The target was a DUF695 domain-containing protein from Burkholderiales.

Target sequence: MRLTPVSAMAAALLLAALPATAYEQTFADPGVVVSAPGLGGGPALKVELHAEAVPQADSTRICAGRFLRELVKRPDMPDRDRIYRAPLDQANFLVLYILEAEGRKTLHAHLLGALRGSQCLEAHFSRPMQSEDEAESWRRSFAGASLRAAPGR

Starting binder sequence: DDDDEFEVKIKIKIDGDDDDDDIKIKIPVEVDDDDGEVEVEPDDDDGDIEVKVKVKVEKKSKNRISITLEIEPKKKSDGKIDLEIEVTIGKKKR

Modelled complex:
């Protein structure tokens, strides 16, 4: 029974029989916009942007789960109850924590999202922590932040 | 060979006043390159905006791209800064 309705059997019709162009999918035009209102001056702000093709990344929740599972494996991460993690909306998830090494603290925020159900997106902000109140200040600022697809053409 | 190039376009807005304050960076990247680095320091009269941009494109596998930027805004005395970064990865066009 190999010739059922097209929608049921198209995915099962052996990838080896399809033209190679069906597998030469590039990261064509995943354009990303990161907005972070209310970030003031201070030490240099490092921003790292990551996009990863993940075939089962149907939602931001899935991408955030993948991210958190890998994050807590790092030996220098704080305990789980010191890692702030919360959805901002259906499109974005925030992870925020402080790393401490040799008496120095660095503030970290990760803004996580999904695009087209097939890509996980991450914007990672970090800089030396200037005051004990800064983590709460960042939580407030990032409540208005977003990581999303750029307007298409 | 032209089919194997892509372009990383980075637009950075600070304060969100007007389009004239945008910092725009275009970095062509060949398909086989796994890193690239650009440092940009504007020299205009307002002189208080300093942006360092380091672009590193990693194809650790066929499905992952990473881009690193370092941004140093200097207008802290003027209050909060609204930061917007747009990154586009696509085929290079004429």
């Amino acid at each position: 029974m190999r010739l059922t309705p097209v929608s049921a059997m198209a995915a099962a019709l052996l990838l080896a029989a399809l033209p190679a162009t069906a597998y030469e999918q590039t990261f064509a035009d995943p354009g990303v916009v990161v907005s972070a209102p209310g970030l003031g001056g201070g030490p240099a702000l490092k921003v790292e942007l990551h996009a990863e093709a993940v075939p089962q990344a149907d939602s931001t929740r899935i991408c955030a789960g993948r991210f958190l599972r890998e994050l807590v494996k790092r030996p220098d991460m704080p305990d789980r109850d010191r890692i702030y993690r919360a959805p901002l909306d259906q499109a974005n998830f925030l992870v925020l924590y402080i790393l401490e090494a040799e008496g120095r603290k660095t503030l970290h925020a990760h803004l996580l999202g999904a695009l087209r159900g097939s890509q996980c997106l991450e914007a990672h902000f970090s800089r030396p922590m200037q005051s004990e109140d800064e983590a709460e200040s960042w939580r407030r600022s990032f409540a208005g932040a977003s990581l999303r697809a750029a307007p298409g053409r | 060979d032209d089919d194997d190039e892509f372009e990383v376009k980075i637009k950075i807005k600070i304060d969100g006043d007007d389009d004239d304050d945008d910092i725009k960076i275009k970095i062509p990247v060949e398909v086989d390159d796994d890193d690239g680095e650009v440092e940009v320091e504007p020299d205009d009269d307002d002189g208080d905006i300093e942006v360092k941009v380091k672009v590193k494109v990693e194809k650790k596998s066929k499905n992952r791209i990473s881009i690193t930027l370092e941004i140093e805004p200097k207008k802290k005395s003027d209050g909060k800064i609204d930061l917007e970064i747009e990154v586009t990865i696509g085929k290079k066009k004429r």

All structures and binding effects described here came from computation rather than measurement.

The first candidate carried Leu69Gln and Glu84Ile. Binder Leu69 had made a backbone hydrogen bond with target Val47 and packed against Leu49, while Glu84 lay against Val33. With these substitutions, recognition of the target was predicted to deteriorate sharply. No reliable pose emerged, possibly because polar glutamine suited the hydrophobic surface poorly.

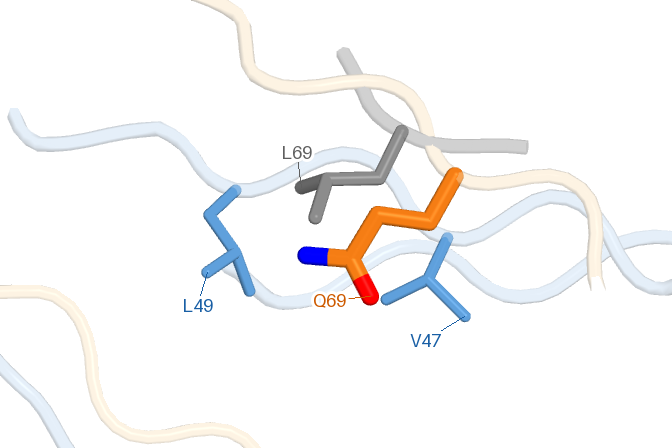
Leu69Gln beside target Val47 and Leu49, with the old side chain gray, the new one orange and target residues blue. Throughout, dashed lines are the polar contacts of just the one model drawn; the discussion ignores those that don't recur across predictions.

Asn63Lys and Ile65Phe came next. Asn63 had hydrogen-bonded to target Ala53, and Ile65 had touched Phe27 and paired with the Ala51 backbone. The modelled binder bound about as well as before. Both backbone bonds survived, suggesting that they mattered more than the lost side-chain contacts.

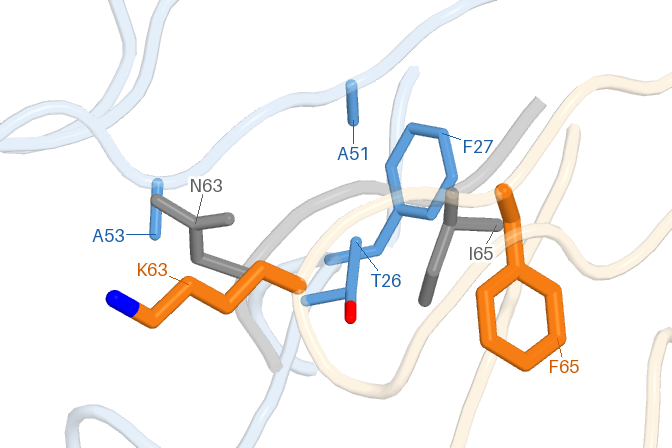
Ile65Phe and Asn63Lys near target Phe27, Ala51 and Ala53.

Another candidate combined Ser66His, Pro73His, Glu84Met and Ile85Leu. Ser66 had hydrogen-bonded to target His50, Pro73 had grazed Gly41 and Gly42, Glu84 had touched Val33, and Ile85 had engaged Val34 and Val47. Binding was expected to decrease relative to the starting design. Without a dependable pose, no single cause could be identified.

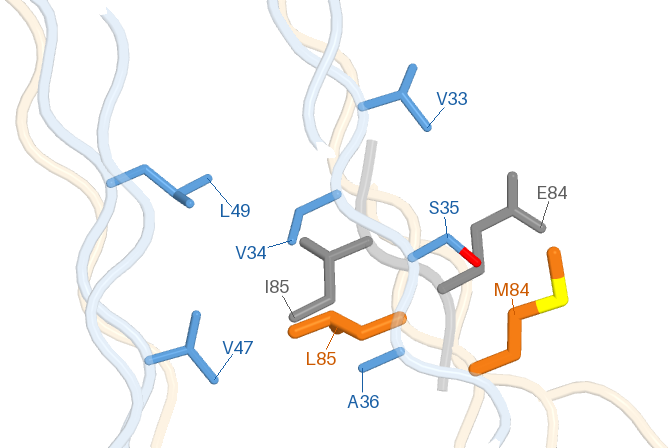
Ile85Leu and Glu84Met near target Val33, Val34 and Val47.

Glu84Gln and Ile85Leu revisited the contacts with target Val33, Val34 and Val47. Their predicted effect was to leave binding roughly as it was. Gln84 only brushed Ser35, and Leu85 lost the Val34 backbone bond but still packed against Val47, so leucine seemed an adequate hydrophobic replacement.

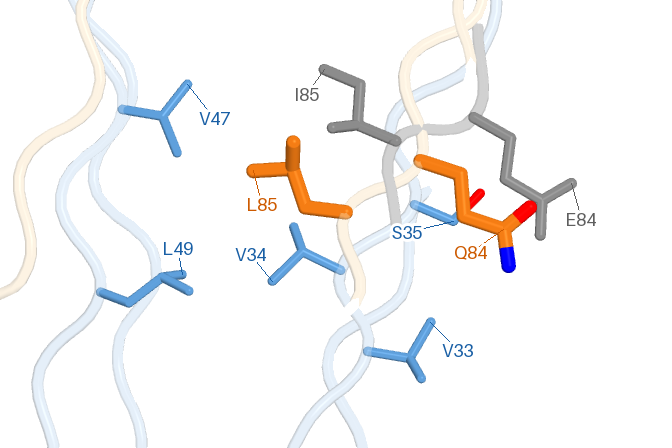
Ile85Leu and Glu84Gln near target Val34, Ser35 and Val47.

Glu72Val and Asp82Tyr replaced two acidic residues. Glu72 had rested on target Ala44, while Asp82 had touched Pro37 and hydrogen-bonded to the Gly38 backbone. When these were introduced, computed binding was essentially unchanged. Both new side chains made only glancing contact, and binder Ile81 lost its bond to target Leu39, suggesting a tolerant region.

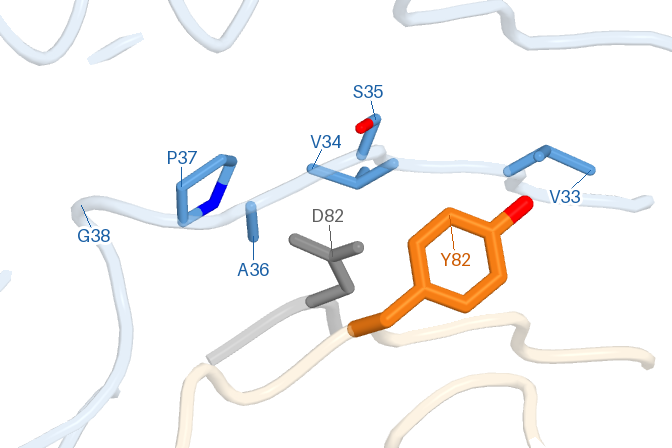
Asp82Tyr beside target Ser35, Ala36, Pro37 and Gly38.

Glu7Val, Arg64Lys, Ile65Phe and Glu86Lys were tested together. Glu7 had no steady contact, and the others touched target Glu52, Phe27 and Val33, respectively. Recognition was predicted to continue largely unaltered. Those contacts all persisted, which probably explained the similarity, and the starting design remained the best so far.

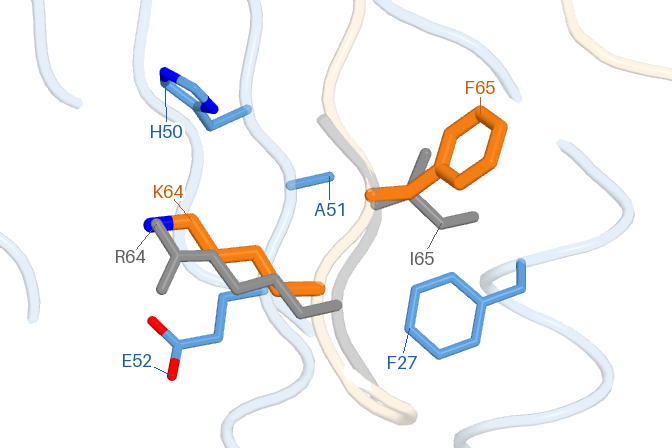
Ile65Phe and Arg64Lys near target Phe27, Ala51 and Glu52.

The next candidate carried Phe6Leu, Ile65Leu, Ser66Thr and Ser77Asp. Phe6 and Ser77 had no steady contacts, whereas Ile65 touched target Phe27 and Ser66 hydrogen-bonded to His50. Together they made the modelled binder bind better, and all four were carried forward. Leu65 now packed against target Tyr23, Leu6 grazed Tyr23 and Glu24, and Thr66 kept the His50 bond. New helix contacts and threonine's preference for strands may have helped, although no substitution was isolated.

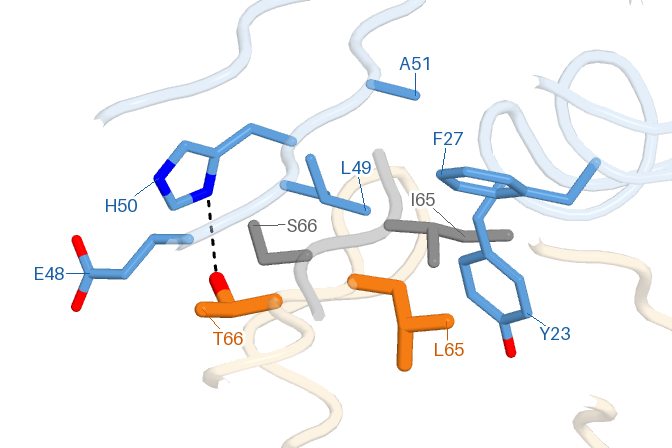
Ile65Leu and Ser66Thr near target Tyr23, Phe27 and His50.

Lys11Ile and Glu86Lys were added to that design. Lys11 had no steady contact, and Glu86 lay against target Val33. Binding was expected to increase greatly, and this candidate became the best design so far. Ile11 still had no steady contact and Lys86 still touched Val33, while binder Asn63 and Leu83 gained packing against target Ala53 and Leu39. These contacts hardly explained so large a gain. Glu86Lys had appeared earlier in a neutral combination, so Ile11 may have stabilized the binder's sheet, but this was not tested separately.

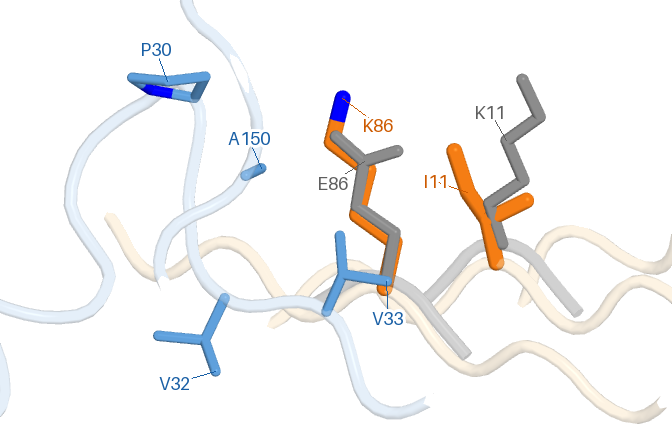
Glu86Lys and Lys11Ile, with target Val32, Val33 and Ala150.

Lys75His, Ile81Val, Glu84Leu and Ile89Tyr followed. Lys75 had no steady contact, Ile81 bonded to the backbone of target Gly38 and Leu39, Glu84 touched Val33, and Ile89 both packed and hydrogen-bonded with Phe27. The predicted effect was to reduce binding greatly. Val81 shifted its bonds to Leu39 and Gly40, Leu84 moved to Ser35, and Tyr89 lost the Phe27 backbone bond. Binder residues 6, 65 and 87 also lost their packing against the target helix, which probably outweighed a new salt bridge from Arg64 to target Glu52.

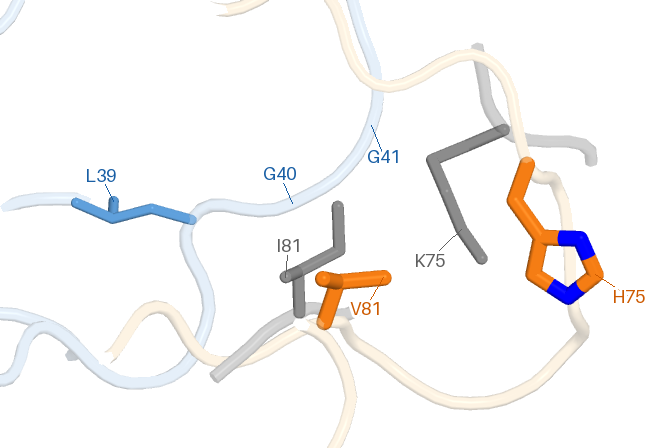
Ile81Val and Lys75His, with target Leu39, Gly40 and Gly41.

Another candidate combined Arg64Gln, Ile81Leu, Ile89Lys and Lys91Asp. The old residues contacted target Glu52, Gly38 and Leu39, Phe27, and (faintly) Glu24, respectively. When these entered the best design so far, computed binding was weakened. Gln64 still touched Glu52, but Leu81 lost the Gly38 bond, Lys89 moved to Ala28, and Asp91 had no steady contact. Losing isoleucine against Phe27 was one plausible cause.

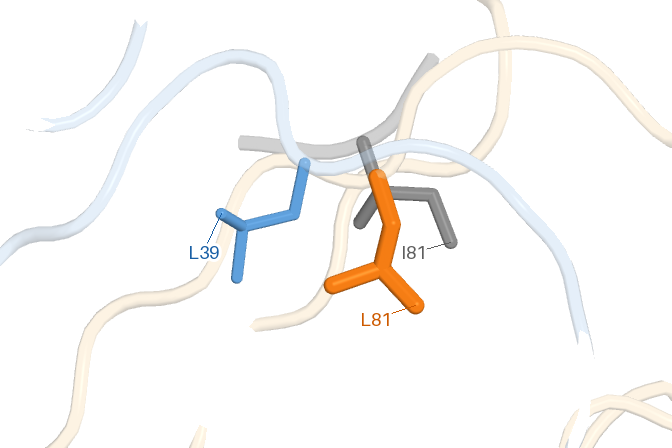
Ile81Leu beside target Leu39.

Lys62Tyr and Ile67Met were tested next. Lys62 had skimmed target Thr21 and Tyr23, and Ile67 had paired with the Leu49 backbone. Recognition was predicted to deteriorate. Tyr62 only grazed Tyr23, Met67 bonded to Val47 instead, and the binder's backbone bonds to Ala51 and Ala53 disappeared. The strand pairing appeared to have slipped despite methionine's added packing.

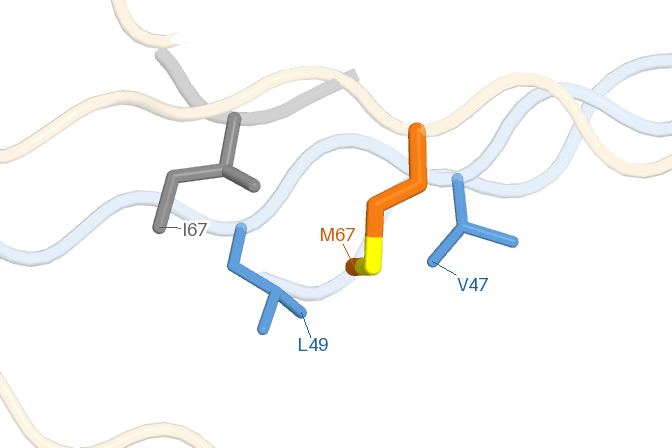
Ile67Met near target Val47 and Leu49, with the old binder laid onto the new pose.

Glu70Arg, Glu84Pro, Lys86Arg and Lys91Gln formed another candidate. Glu84 and Lys86 had touched target Val33, while Glu70 grazed Leu45 and Lys46, and Lys91 grazed Glu24. The modelled binder bound far worse, and no credible pose was found. Proline, which lacks an amide hydrogen and disrupts strands, was the likeliest cause.

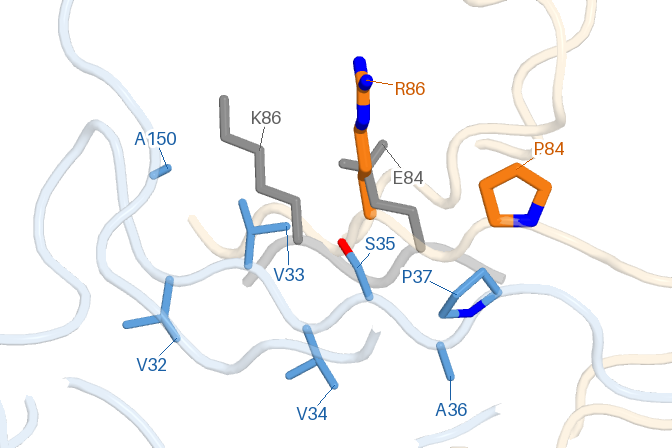
Lys86Arg and Glu84Pro near target Val33 and Ser35, with the variant laid onto the earlier design's pose.

Lys80Arg and Lys86Met changed residues lying against target Gly38 and Val33. Binding was expected to stay about level with the best design so far. Arg80 added contact with Leu39 but approached the like-charged target Arg140, effects that may have cancelled. Met86 still touched Val33, suggesting that this position did not need a charge.

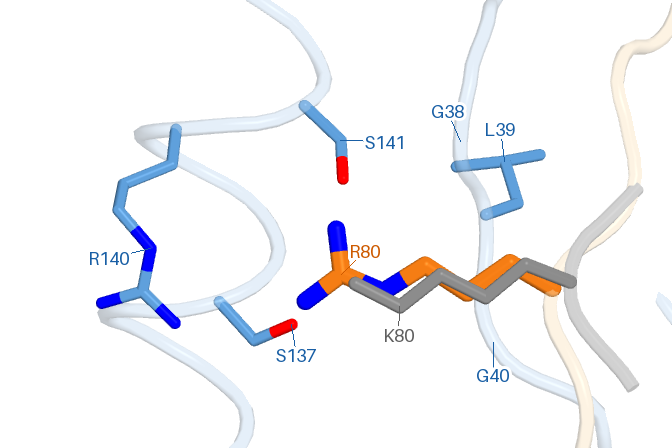
Lys80Arg near target Gly38, Leu39 and Arg140.

Leu6Arg, Ile67Val, Ile71Trp and Pro73Val came next. Leu6 had touched target Glu24, Ile67 and Ile71 had paired with the Leu49 and Leu45 backbone, and Pro73 had grazed Gly42. The predicted effect was to reduce binding greatly. The pose shifted, and backbone bonds to Leu45, Leu49, Ala51 and Ala53 were lost. Trp71 packed against Leu45, but its bulk may have displaced the strand.

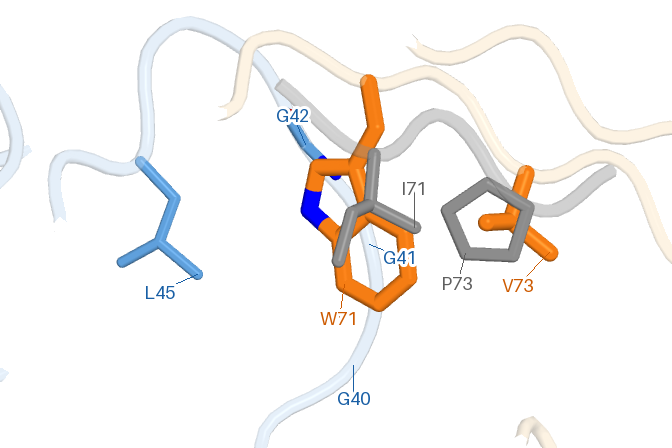
Ile71Trp and Pro73Val near target Gly41, Gly42 and Leu45, with the old binder laid onto the new pose.

Asn63Pro was combined with Lys80Arg. Asn63 had packed against target Ala53 and bonded to its backbone, and Lys80 had touched Gly38. When both were introduced, computed binding was greatly weakened, and no reliable pose remained. Because Arg80 had been tolerated alongside Met86, proline probably broke the pairing with Ala53.

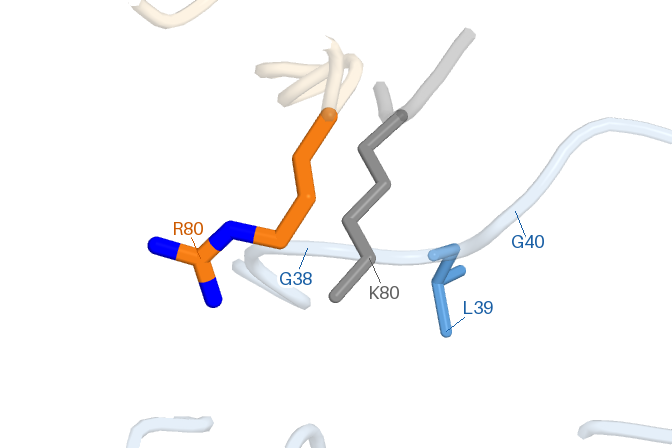
Lys80Arg near target Gly38 and Leu39, with the variant laid onto the earlier design's pose.

The best design overall carried Phe6Leu, Lys11Ile, Ile65Leu, Ser66Thr, Ser77Asp and Glu86Lys. It had a confidently modelled interface and was predicted to bind far better than the starting design.

Final binder sequence: DDDDELEVKIIIKIDGDDDDDDIKIKIPVEVDDDDGEVEVEPDDDDGDIEVKVKVKVEKKSKNRLTITLEIEPKKKDDGKIDLEIKVTIGKKKR

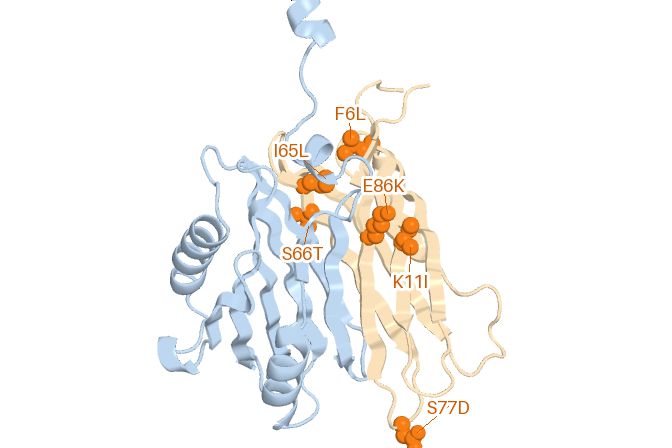
The final complex, with the target pale blue, the binder pale orange and side chains that differ from the start as orange spheres.

The predictions favored a binder that paired two strands with the target's backbone. Odd-numbered binder positions 63 to 71 followed the target from Ala53 to Leu45, and positions 81 to 89 followed it from Leu39 to Phe27. The favored side chains were aliphatic: leucine at 65 against target Tyr23, at 69 against Val47 and at 83 against Leu39, isoleucine at 67, 71, 81 and 85, and Val87 and Ile89 against Phe27. A small hydroxyl side chain at 66 suited target His50, and Ile11 accompanied the largest gain without steadily touching the target. Positions 64, 72, 80, 82 and 86 tolerated some variation.

Although always tested in combination, the substitutions that the predictions argued against were proline at 63 or 84, hydrophobic residues at 84, glutamine at 69, tryptophan at 71, and the replacements tried for Ile67, Ile81 and Ile89. Added packing did not appear to compensate for disturbed strand pairing.